Nanobody design against an Acidobacteriota diguanylate cyclase

An aspartate on a helix, with more acidic residues on one side and a hydrophobic patch on the other, was the landmark of the site on this diguanylate cyclase from Acidobacteriota. The binder was a 126-residue nanobody, numbered sequentially rather than by an antibody scheme. All structures and binding changes described here were computed, and none was observed in an experiment.

Target sequence: MSGETGIRDLLTGLFTRDYFDEVIGRELERSRRHGISLSVLSVVIVNLEELEAGQEGRGVEVIVETAKALQRNLREADTVFRWDEDEFLALLFGTDAPSCRRKVEQLATLFRLWREGNGPVPAPVKVRLGAATHEKDIVFAAVLQAARAAARQQTRV

Starting nanobody: EVQLVESGGGLVQAGDSLRLSCTASGRTSDNFAMAWFRQAPGKEREFVSVIILTTLRTDYADSVRGRFSISADSAKNTVYLQMNSLKPEDTAVYYCAVALRVIWSGVGRTDFYDHWGQGTQVTVSS

Predicted complex (target, then binder):
Amino acid sequence: MSGETGIRDLLTGLFTRDYFDEVIGRELERSRRHGISLSVLSVVIVNLEELEAGQEGRGVEVIVETAKALQRNLREADTVFRWDEDEFLALLFGTDAPSCRRKVEQLATLFRLWREGNGPVPAPVKVRLGAATHEKDIVFAAVLQAARAAARQQTRV
Amino acid sequence: EVQLVESGGGLVQAGDSLRLSCTASGRTSDNFAMAWFRQAPGKEREFVSVIILTTLRTDYADSVRGRFSISADSAKNTVYLQMNSLKPEDTAVYYCAVALRVIWSGVGRTDFYDHWGQGTQVTVSS
Repeated sequence: MSGETGIRDLLTGLFTRDYFDEVIGRELERSRRHGISLSVLSVVIVNLEELEAGQEGRGVEVIVETAKALQRNLREADTVFRWDEDEFLALLFGTDAPSCRRKVEQLATLFRLWREGNGPVPAPVKVRLGAATHEKDIVFAAVLQAARAAARQQTRV
Repeated sequence: EVQLVESGGGLVQAGDSLRLSCTASGRTSDNFAMAWFRQAPGKEREFVSVIILTTLRTDYADSVRGRFSISADSAKNTVYLQMNSLKPEDTAVYYCAVALRVIWSGVGRTDFYDHWGQGTQVTVSS
């Protein structure tokens, strides 16, 4: 186990945002060197505050269960980060735009069950997804912003 | 090697705003974090603000939080520091710096940065 502060999120065991900042440059360099696609997936629990308010400890349960679901439904080559209190980010190495779209649809089907109250916690959990694929000559920051914005943009809650 | 040129400094009155610019040239594809530091007469260089170029994550020294804003324009290889509600205590030479690696806990330290600009003077009169 590394002695560096900020590598792993204590609640979920996922990598931290601090660690993402440390490694992303190297991952982008590998993608360019090998001509391998890289996709970004943003995952947001949009009703986390409501869940916390409705029952003490429910927010923690939802965060932990969401992290588990992402790890189970993504490949070992895919890396998941705890991005913010209500947000996760996944780097999908070797995943082009069509493959990324299929993965998003699979996850959306899973999280629809959670929205209906049929997930691992006895409450409706609203998870939203956004994704973008990094293409040649595009600044990565724009790709990251697009994925995160897509996860948060909705018509009505 | 990266070259950094700051601009936008000047003499202003307390309460005024200024925008500093830092333009990077040379090999900018490896630049991962850019920061502003400042040095007042007789003091050591101190952290002001940082932006992570790959993620646009930002941070600020407590003394400027809420008054200063850092941003980036990657098309122009330029980072900006918008300084609002300036105080005489903000008087300093402002330096731009770049780090080729990011360790978030280290972004406030001067020895974390690999290249530095020559500085631009900001003077805030009372």

That aspartate was the target's D21. In the starting model it met the binder's I52, T55 and R57 from CDR2 and V102 from CDR3. Nearby lay the target's charged R17, D18 and E22 and its hydrophobic F20, I24 and L144. Each mutant was made from, and compared with, the best design so far, called the incumbent.

Mutant 1. The binder received L56I and R57K in CDR2 and I103T in CDR3. L56 had rested on the target's A141, and I103 had grazed E22. R57 had formed salt bridges with D18 and D21 while lying against the like-charged R17. Once these mutations were introduced, the nanobody became a weaker binder in the prediction. It could not be placed reliably on the target, and no single mutation could be blamed.

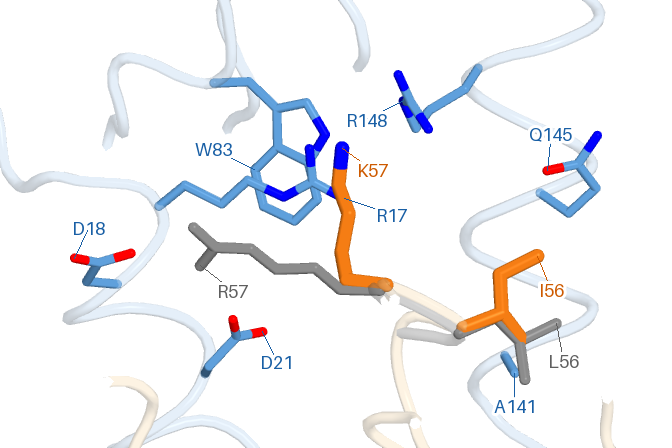
R57K and L56I overlaid on the earlier pose near target R17, D18, D21 and A141, with old side chains gray, new ones orange and target residues blue. In every panel, a dashed line is a polar contact in that particular model; the text goes by what most predictions agree on, which may be fewer bonds.

Mutant 2. F32M replaced a CDR1 phenylalanine that had lain against the target's G25. Predicted binding moved upward, and this mutant became the incumbent. M32 held no steady contact itself, but the binder's D30 gained a salt bridge with the target's R32, and its N31 gained a hydrogen bond to the backbone of D21. Swapping a rigid ring for a flexible chain may have let the loop settle against the helix.

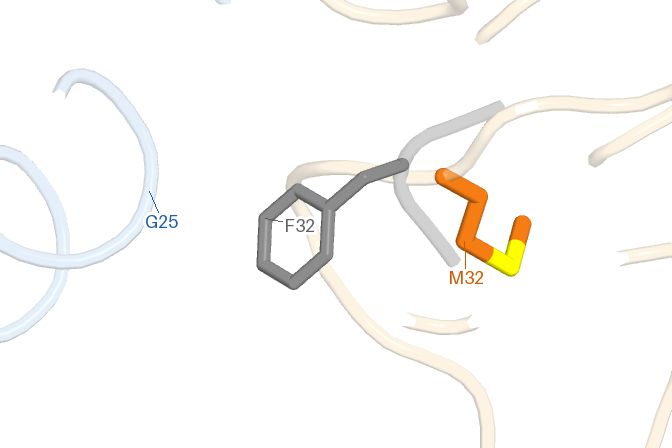
F32M beside the target's G25.

Mutant 3. T55S removed a methyl group from a CDR2 threonine that had touched the target's F20 and L144 and hydrogen-bonded to D21. Affinity was predicted to increase, and the mutation was carried forward. S55 kept the hydrogen bond and now touched the target's W83. The binder's D30, N31 and I52 also gained contacts with L28, I24 and D21, respectively. The smaller residue probably allowed closer seating while preserving the useful hydroxyl.

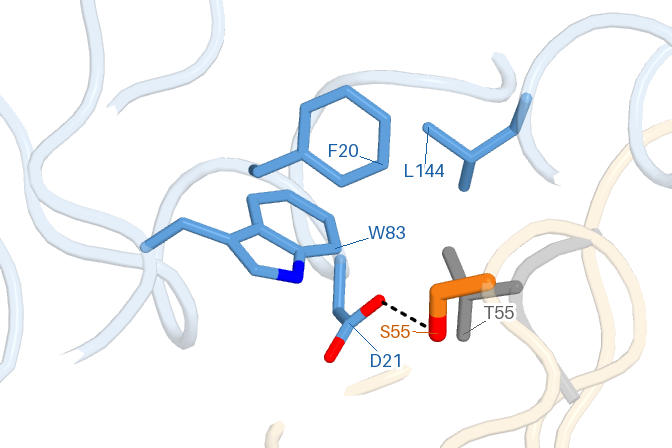
T55S among the target's F20, D21, W83 and L144.

Mutant 4. S55E put a glutamate where the binder's serine had bonded to the target's D21 and touched W83. The predicted outlook for binding was strongly negative, so S55 stayed. No dependable bound arrangement emerged. Glutamate probably needed too much room, and it would have brought a negative charge up to D21 in place of a hydrogen-bond donor.

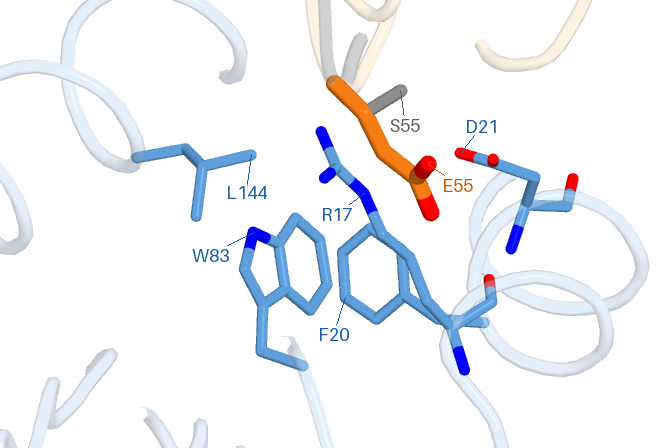
S55E overlaid on the earlier pose near the target's F20, D21 and W83.

Mutant 5. S55M exchanged the same serine, the partner of the target's D21 and W83, for a long, uncharged side chain. The binder's modelled hold was much weaker, and the incumbent stood. Its position on the target was again uncertain. Since methionine is neutral, charge could not be the whole problem here, and extra size or the missing hydroxyl offered a broader explanation.

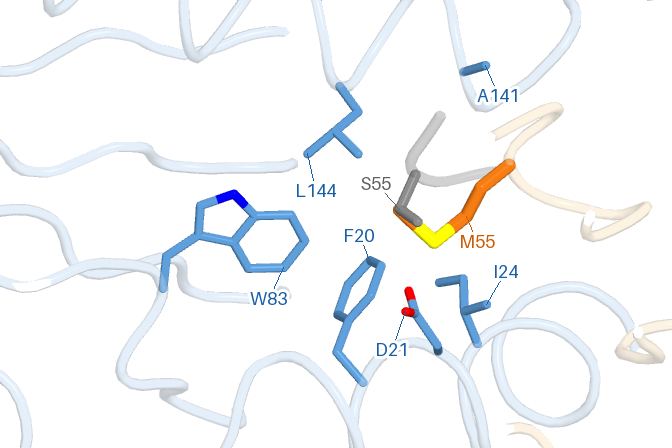
S55M with the target's F20, D21, W83 and L144.

Mutant 6. T54I changed a CDR2 threonine that had touched the target's I24. With isoleucine there, the nanobody became a tighter binder by prediction and took over as incumbent. I54 kept I24 and also reached the target's F20 and F140. Isoleucine is branched like threonine but larger and wholly nonpolar, which probably suited this hydrophobic patch between helices.

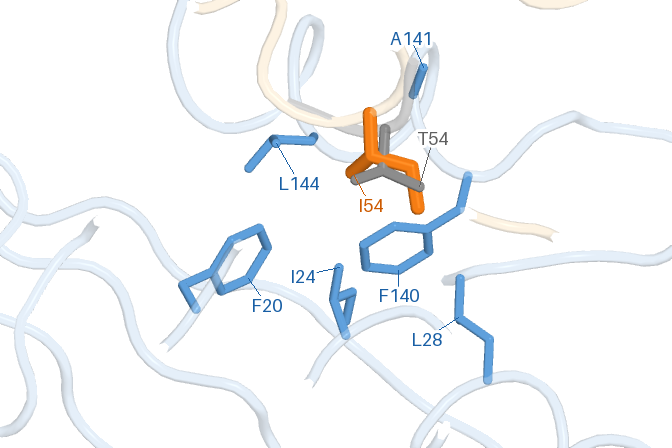
T54I facing the target's F20, I24 and F140.

Mutant 7. L53P altered a CDR2 leucine that had only brushed the target's A141. Computed binding went sharply downward, and the mutation was dropped. P53 still brushed A141, but its neighbours shifted. The binder's D30 lost L28, N31 lost I24, and I54 lost F20. In exchange, I54 met L28, L56 met A141, and N31 bonded to the backbone of E22. Proline's constrained backbone may have reshaped the loop and unsettled the surrounding fit.

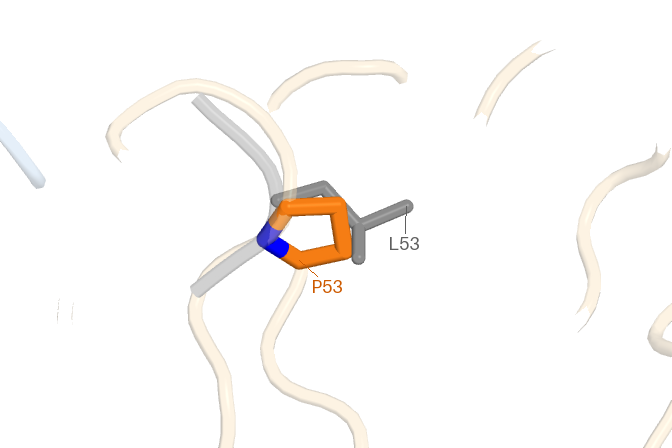
L53P, with no target residue near enough to be drawn.

Mutant 8. L53Y, L56K and R57Q were made together in CDR2. L53 had skimmed the target's A141, L56 by now lay against Q145, and R57 had touched R17 and formed salt bridges with D18 and D21. Affinity was expected to fall steeply, and the incumbent was kept. The model gave no trustworthy complex, so the effects of the added ring, the added charge and the removed charge could not be separated.

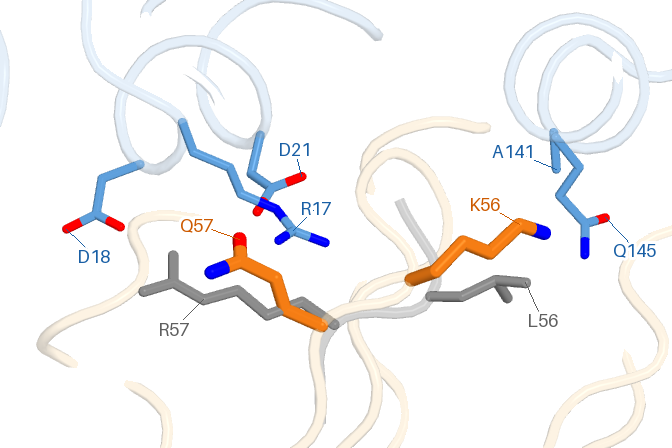
R57Q and L56K overlaid on the earlier pose near the target's R17, D18, D21 and Q145.

Mutant 9. R57Q was combined with G106R and G108R in CDR3. The binder's R57 had paired with the target's D18 and D21 beside R17, while neither glycine had made steady contact. The predicted outlook was positive, and all three mutations entered the incumbent. Q57 hydrogen-bonded to both aspartates and still touched R17, while the new arginines found no lasting partner. The binder's V102 gained contact with E22, and W104 gained a hydrogen bond to D21 and another, through its backbone, to E22. L56 left Q145, and D30 no longer sat near the like-charged E29. Glutamine may have relieved repulsion from R17, and the arginines may have reshaped CDR3 or complemented the acidic surface from a distance. The credit belonged to the set.

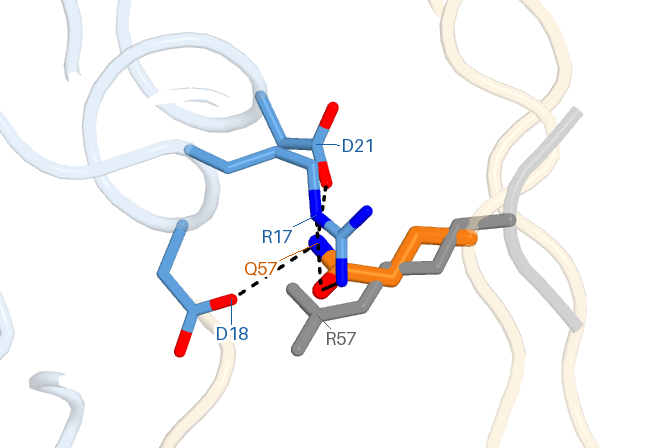
R57Q beside the target's R17, D18 and D21.

Mutant 10. D30N and N31S in CDR1 accompanied S55E in CDR2. D30 had touched the target's L28 and paired with R32, N31 had touched I24 and bonded to the D21 backbone, and S55 had engaged D21 and W83. In this mutant the predicted hold was far weaker, and nothing was retained. No binding mode could be assigned with confidence. S55E had caused a large setback alone, so the result said little about the CDR1 mutations.

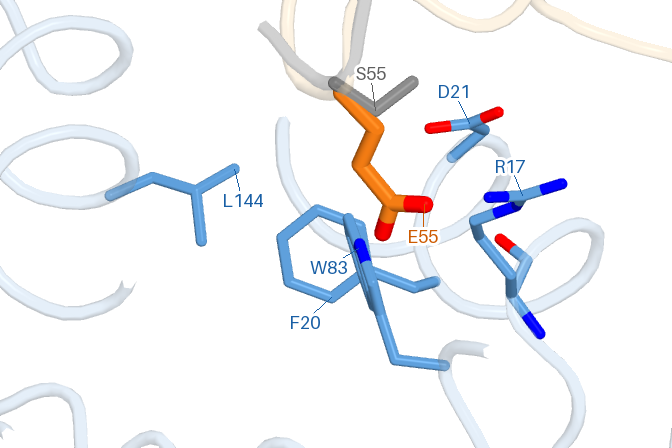
S55E overlaid on the earlier pose near the target's R17, D21 and W83.

Mutant 11. N31S alone shortened the binder residue that had bonded to the target's D21 backbone and touched I24. The change made for a weaker binder in the model, and N31 remained. S31 had no steady contact, and the neighbouring D30 lost both L28 and its salt bridge with R32. The binder's W104 gained contact with D21 and a hydrogen bond to the D18 backbone, evidently without making up the loss. Asparagine's reach probably helped hold this part of CDR1 against the helix.

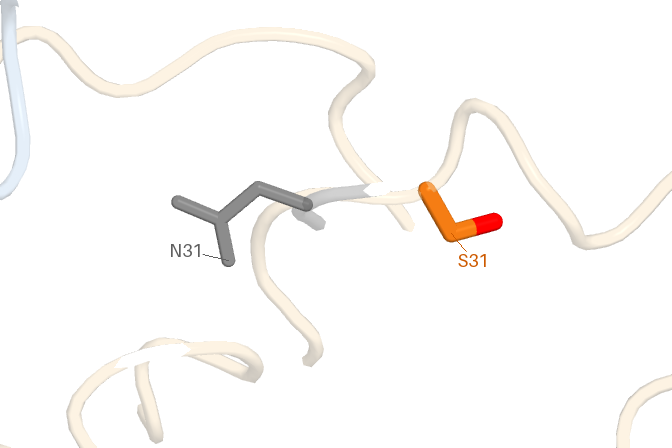
N31S with the old binder overlaid on the new pose and no target residue near enough to be drawn.

Mutant 12. W104R replaced a CDR3 tryptophan that had lain against the target's D18 and E22, hydrogen-bonded to D21 and bonded through its backbone to E22. The predicted direction of binding was downward, so the tryptophan was kept. R104 touched all three acidic residues, preserved the backbone bond and formed salt bridges with D18 and D21. Such exposed charge pairs may have been worth less than a broad, rigid ring that both covered the surface and donated a hydrogen bond.

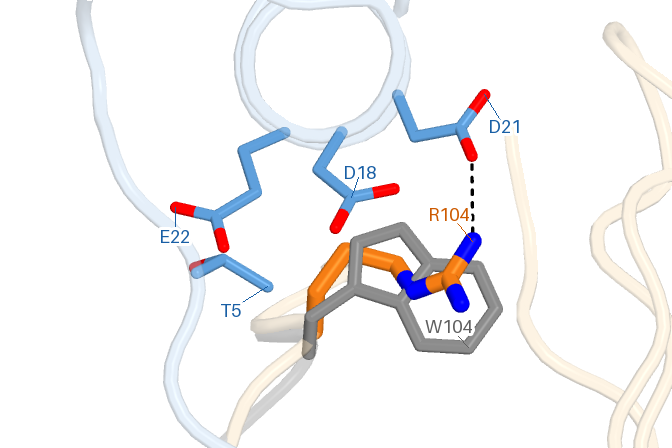
W104R beside the target's D18, D21 and E22.

Mutant 13. S55Y placed an aromatic ring at the binder position that had met the target's D21 and W83. Affinity was forecast to decrease greatly, leaving the incumbent in place. The mutant had no well-defined position on the target. Tyrosine has a hydroxyl but carries it far from the backbone, so this result, like those for glutamate and methionine, suggested a space with room only for a short side chain.

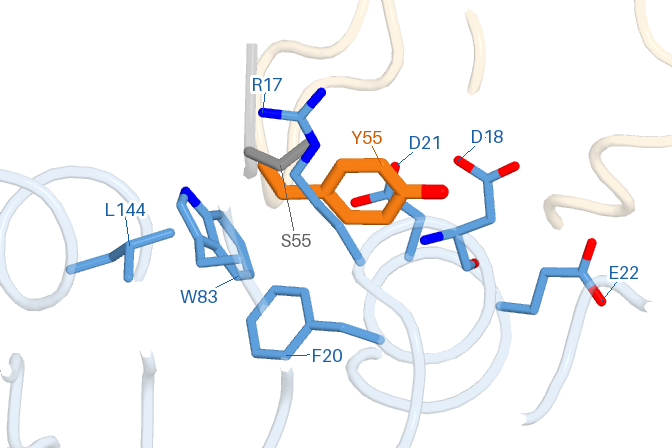
S55Y overlaid on the earlier pose near the target's F20, D21, W83 and L144.

Mutant 14. N31R put a long, charged residue in place of the CDR1 asparagine that had engaged the target's I24 and D21 backbone. The computed outlook was very unfavorable, and the mutation was discarded. The model could not settle on a complex. With both shorter serine and longer arginine faring worse, the position appeared to need asparagine's particular length and hydrogen-bonding geometry.

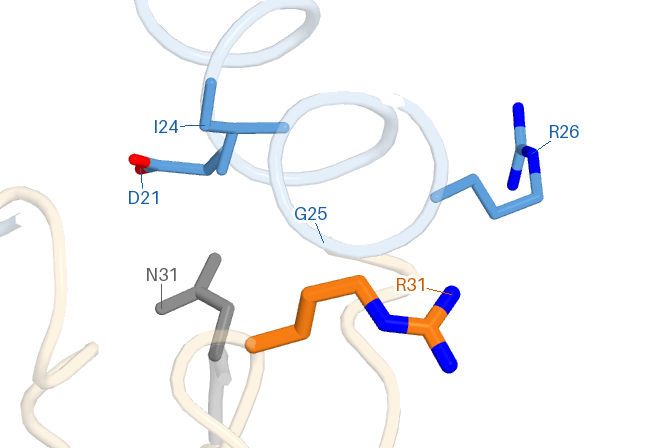
N31R overlaid on the earlier pose near the target's D21, I24, G25 and R26.

Mutant 15. D30N neutralized the CDR1 aspartate that had touched the target's L28 and formed a salt bridge with R32. The binder's hold was predicted to be much weaker, and D30 stayed. N30 kept no steady contact with the target. Because the two side chains are almost the same size, the lost charge pairing was the likeliest cause.

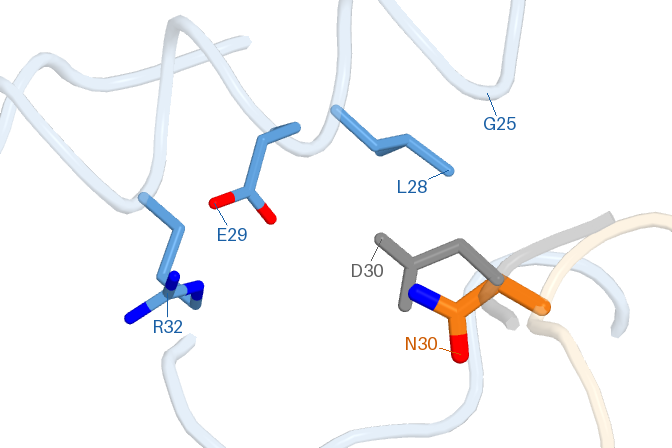
D30N near the target's L28, E29 and R32.

Mutant 16. L53W enlarged the CDR2 leucine that had made only glancing contact with the target's A141. With it, the nanobody was modelled as a weaker binder, and the incumbent was unchanged. W53 touched A141 just as lightly, so the contacts did not explain the decline. Together with the proline result, it hinted that leucine supported the loop's own shape.

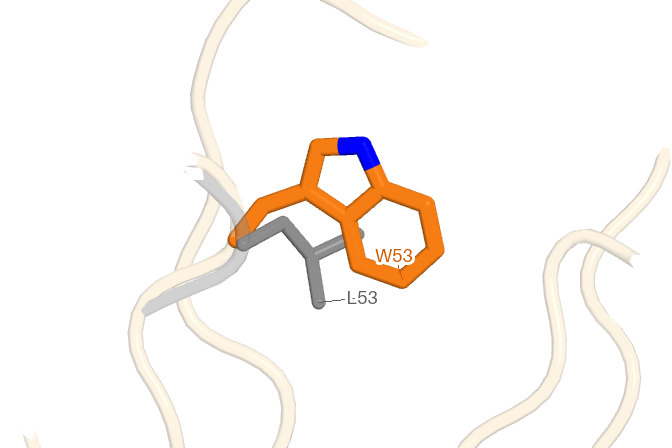
L53W, with no target residue near enough to be drawn.

Mutant 17. I52T and S55D in CDR2 were combined with V102L in CDR3. All three original residues had contacted the target's D21, with S55 also touching W83 and V102 also touching E22. Predicted binding dropped sharply, and the mutations were not adopted. No reliable bound structure was obtained. An aspartate facing D21 was a plausible cause, though it was never tested alone.

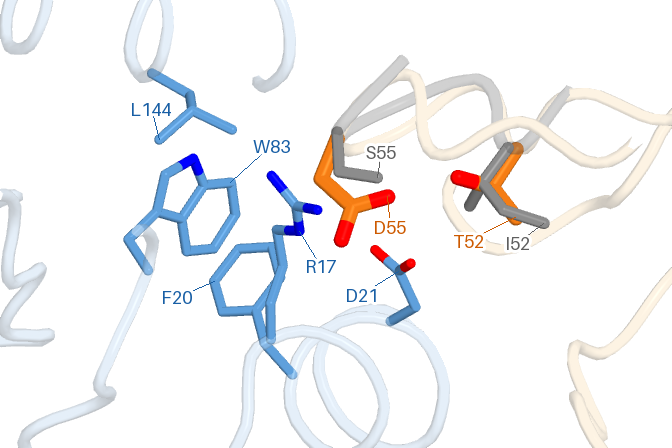
S55D and I52T overlaid on the earlier pose near the target's F20, D21 and W83.

The best design overall was mutant 9, which carried F32M, T54I, T55S, R57Q, G106R and G108R. Its predicted binding was far better than that of the starting nanobody, and its interface was modelled with confidence.

Final nanobody: EVQLVESGGGLVQAGDSLRLSCTASGRTSDNMAMAWFRQAPGKEREFVSVIILISLQTDYADSVRGRFSISADSAKNTVYLQMNSLKPEDTAVYYCAVALRVIWSRVRRTDFYDHWGQGTQVTVSS

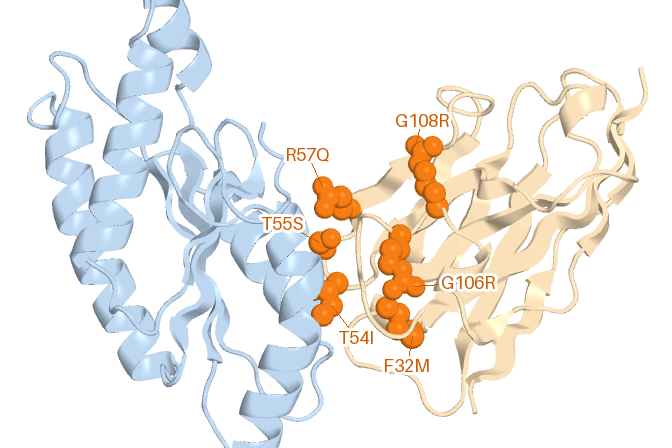
The whole final complex, with the target pale blue, the binder pale orange and the side chains that differ from the start as orange spheres.

For this target, the predictions favored surrounding D21 with neutral hydrogen-bond donors. These were a small serine at binder position 55, a tryptophan at 104 that also covered D18 and E22, and an asparagine at 31 that reached the D21 backbone. Glutamine at 57 fitted beside R17, D18 and D21, although it was favored only in company with R106 and R108. The binder's I52 and V102 supplied nonpolar contact around D21 but were never varied alone.

Further along the helix, the predictions favored a branched hydrophobic residue at binder position 54 against the target's F20, I24 and F140, and a negative charge at 30 opposite the target's R32. Methionine was preferred to phenylalanine at binder position 32, and leucine to proline or tryptophan at 53, despite little direct contact at either. The predicted changes to avoid were large or acidic residues at 55, serine or arginine at 31, loss of the charge at 30, and trading the ring at 104 for arginine, even with the salt bridges it offered.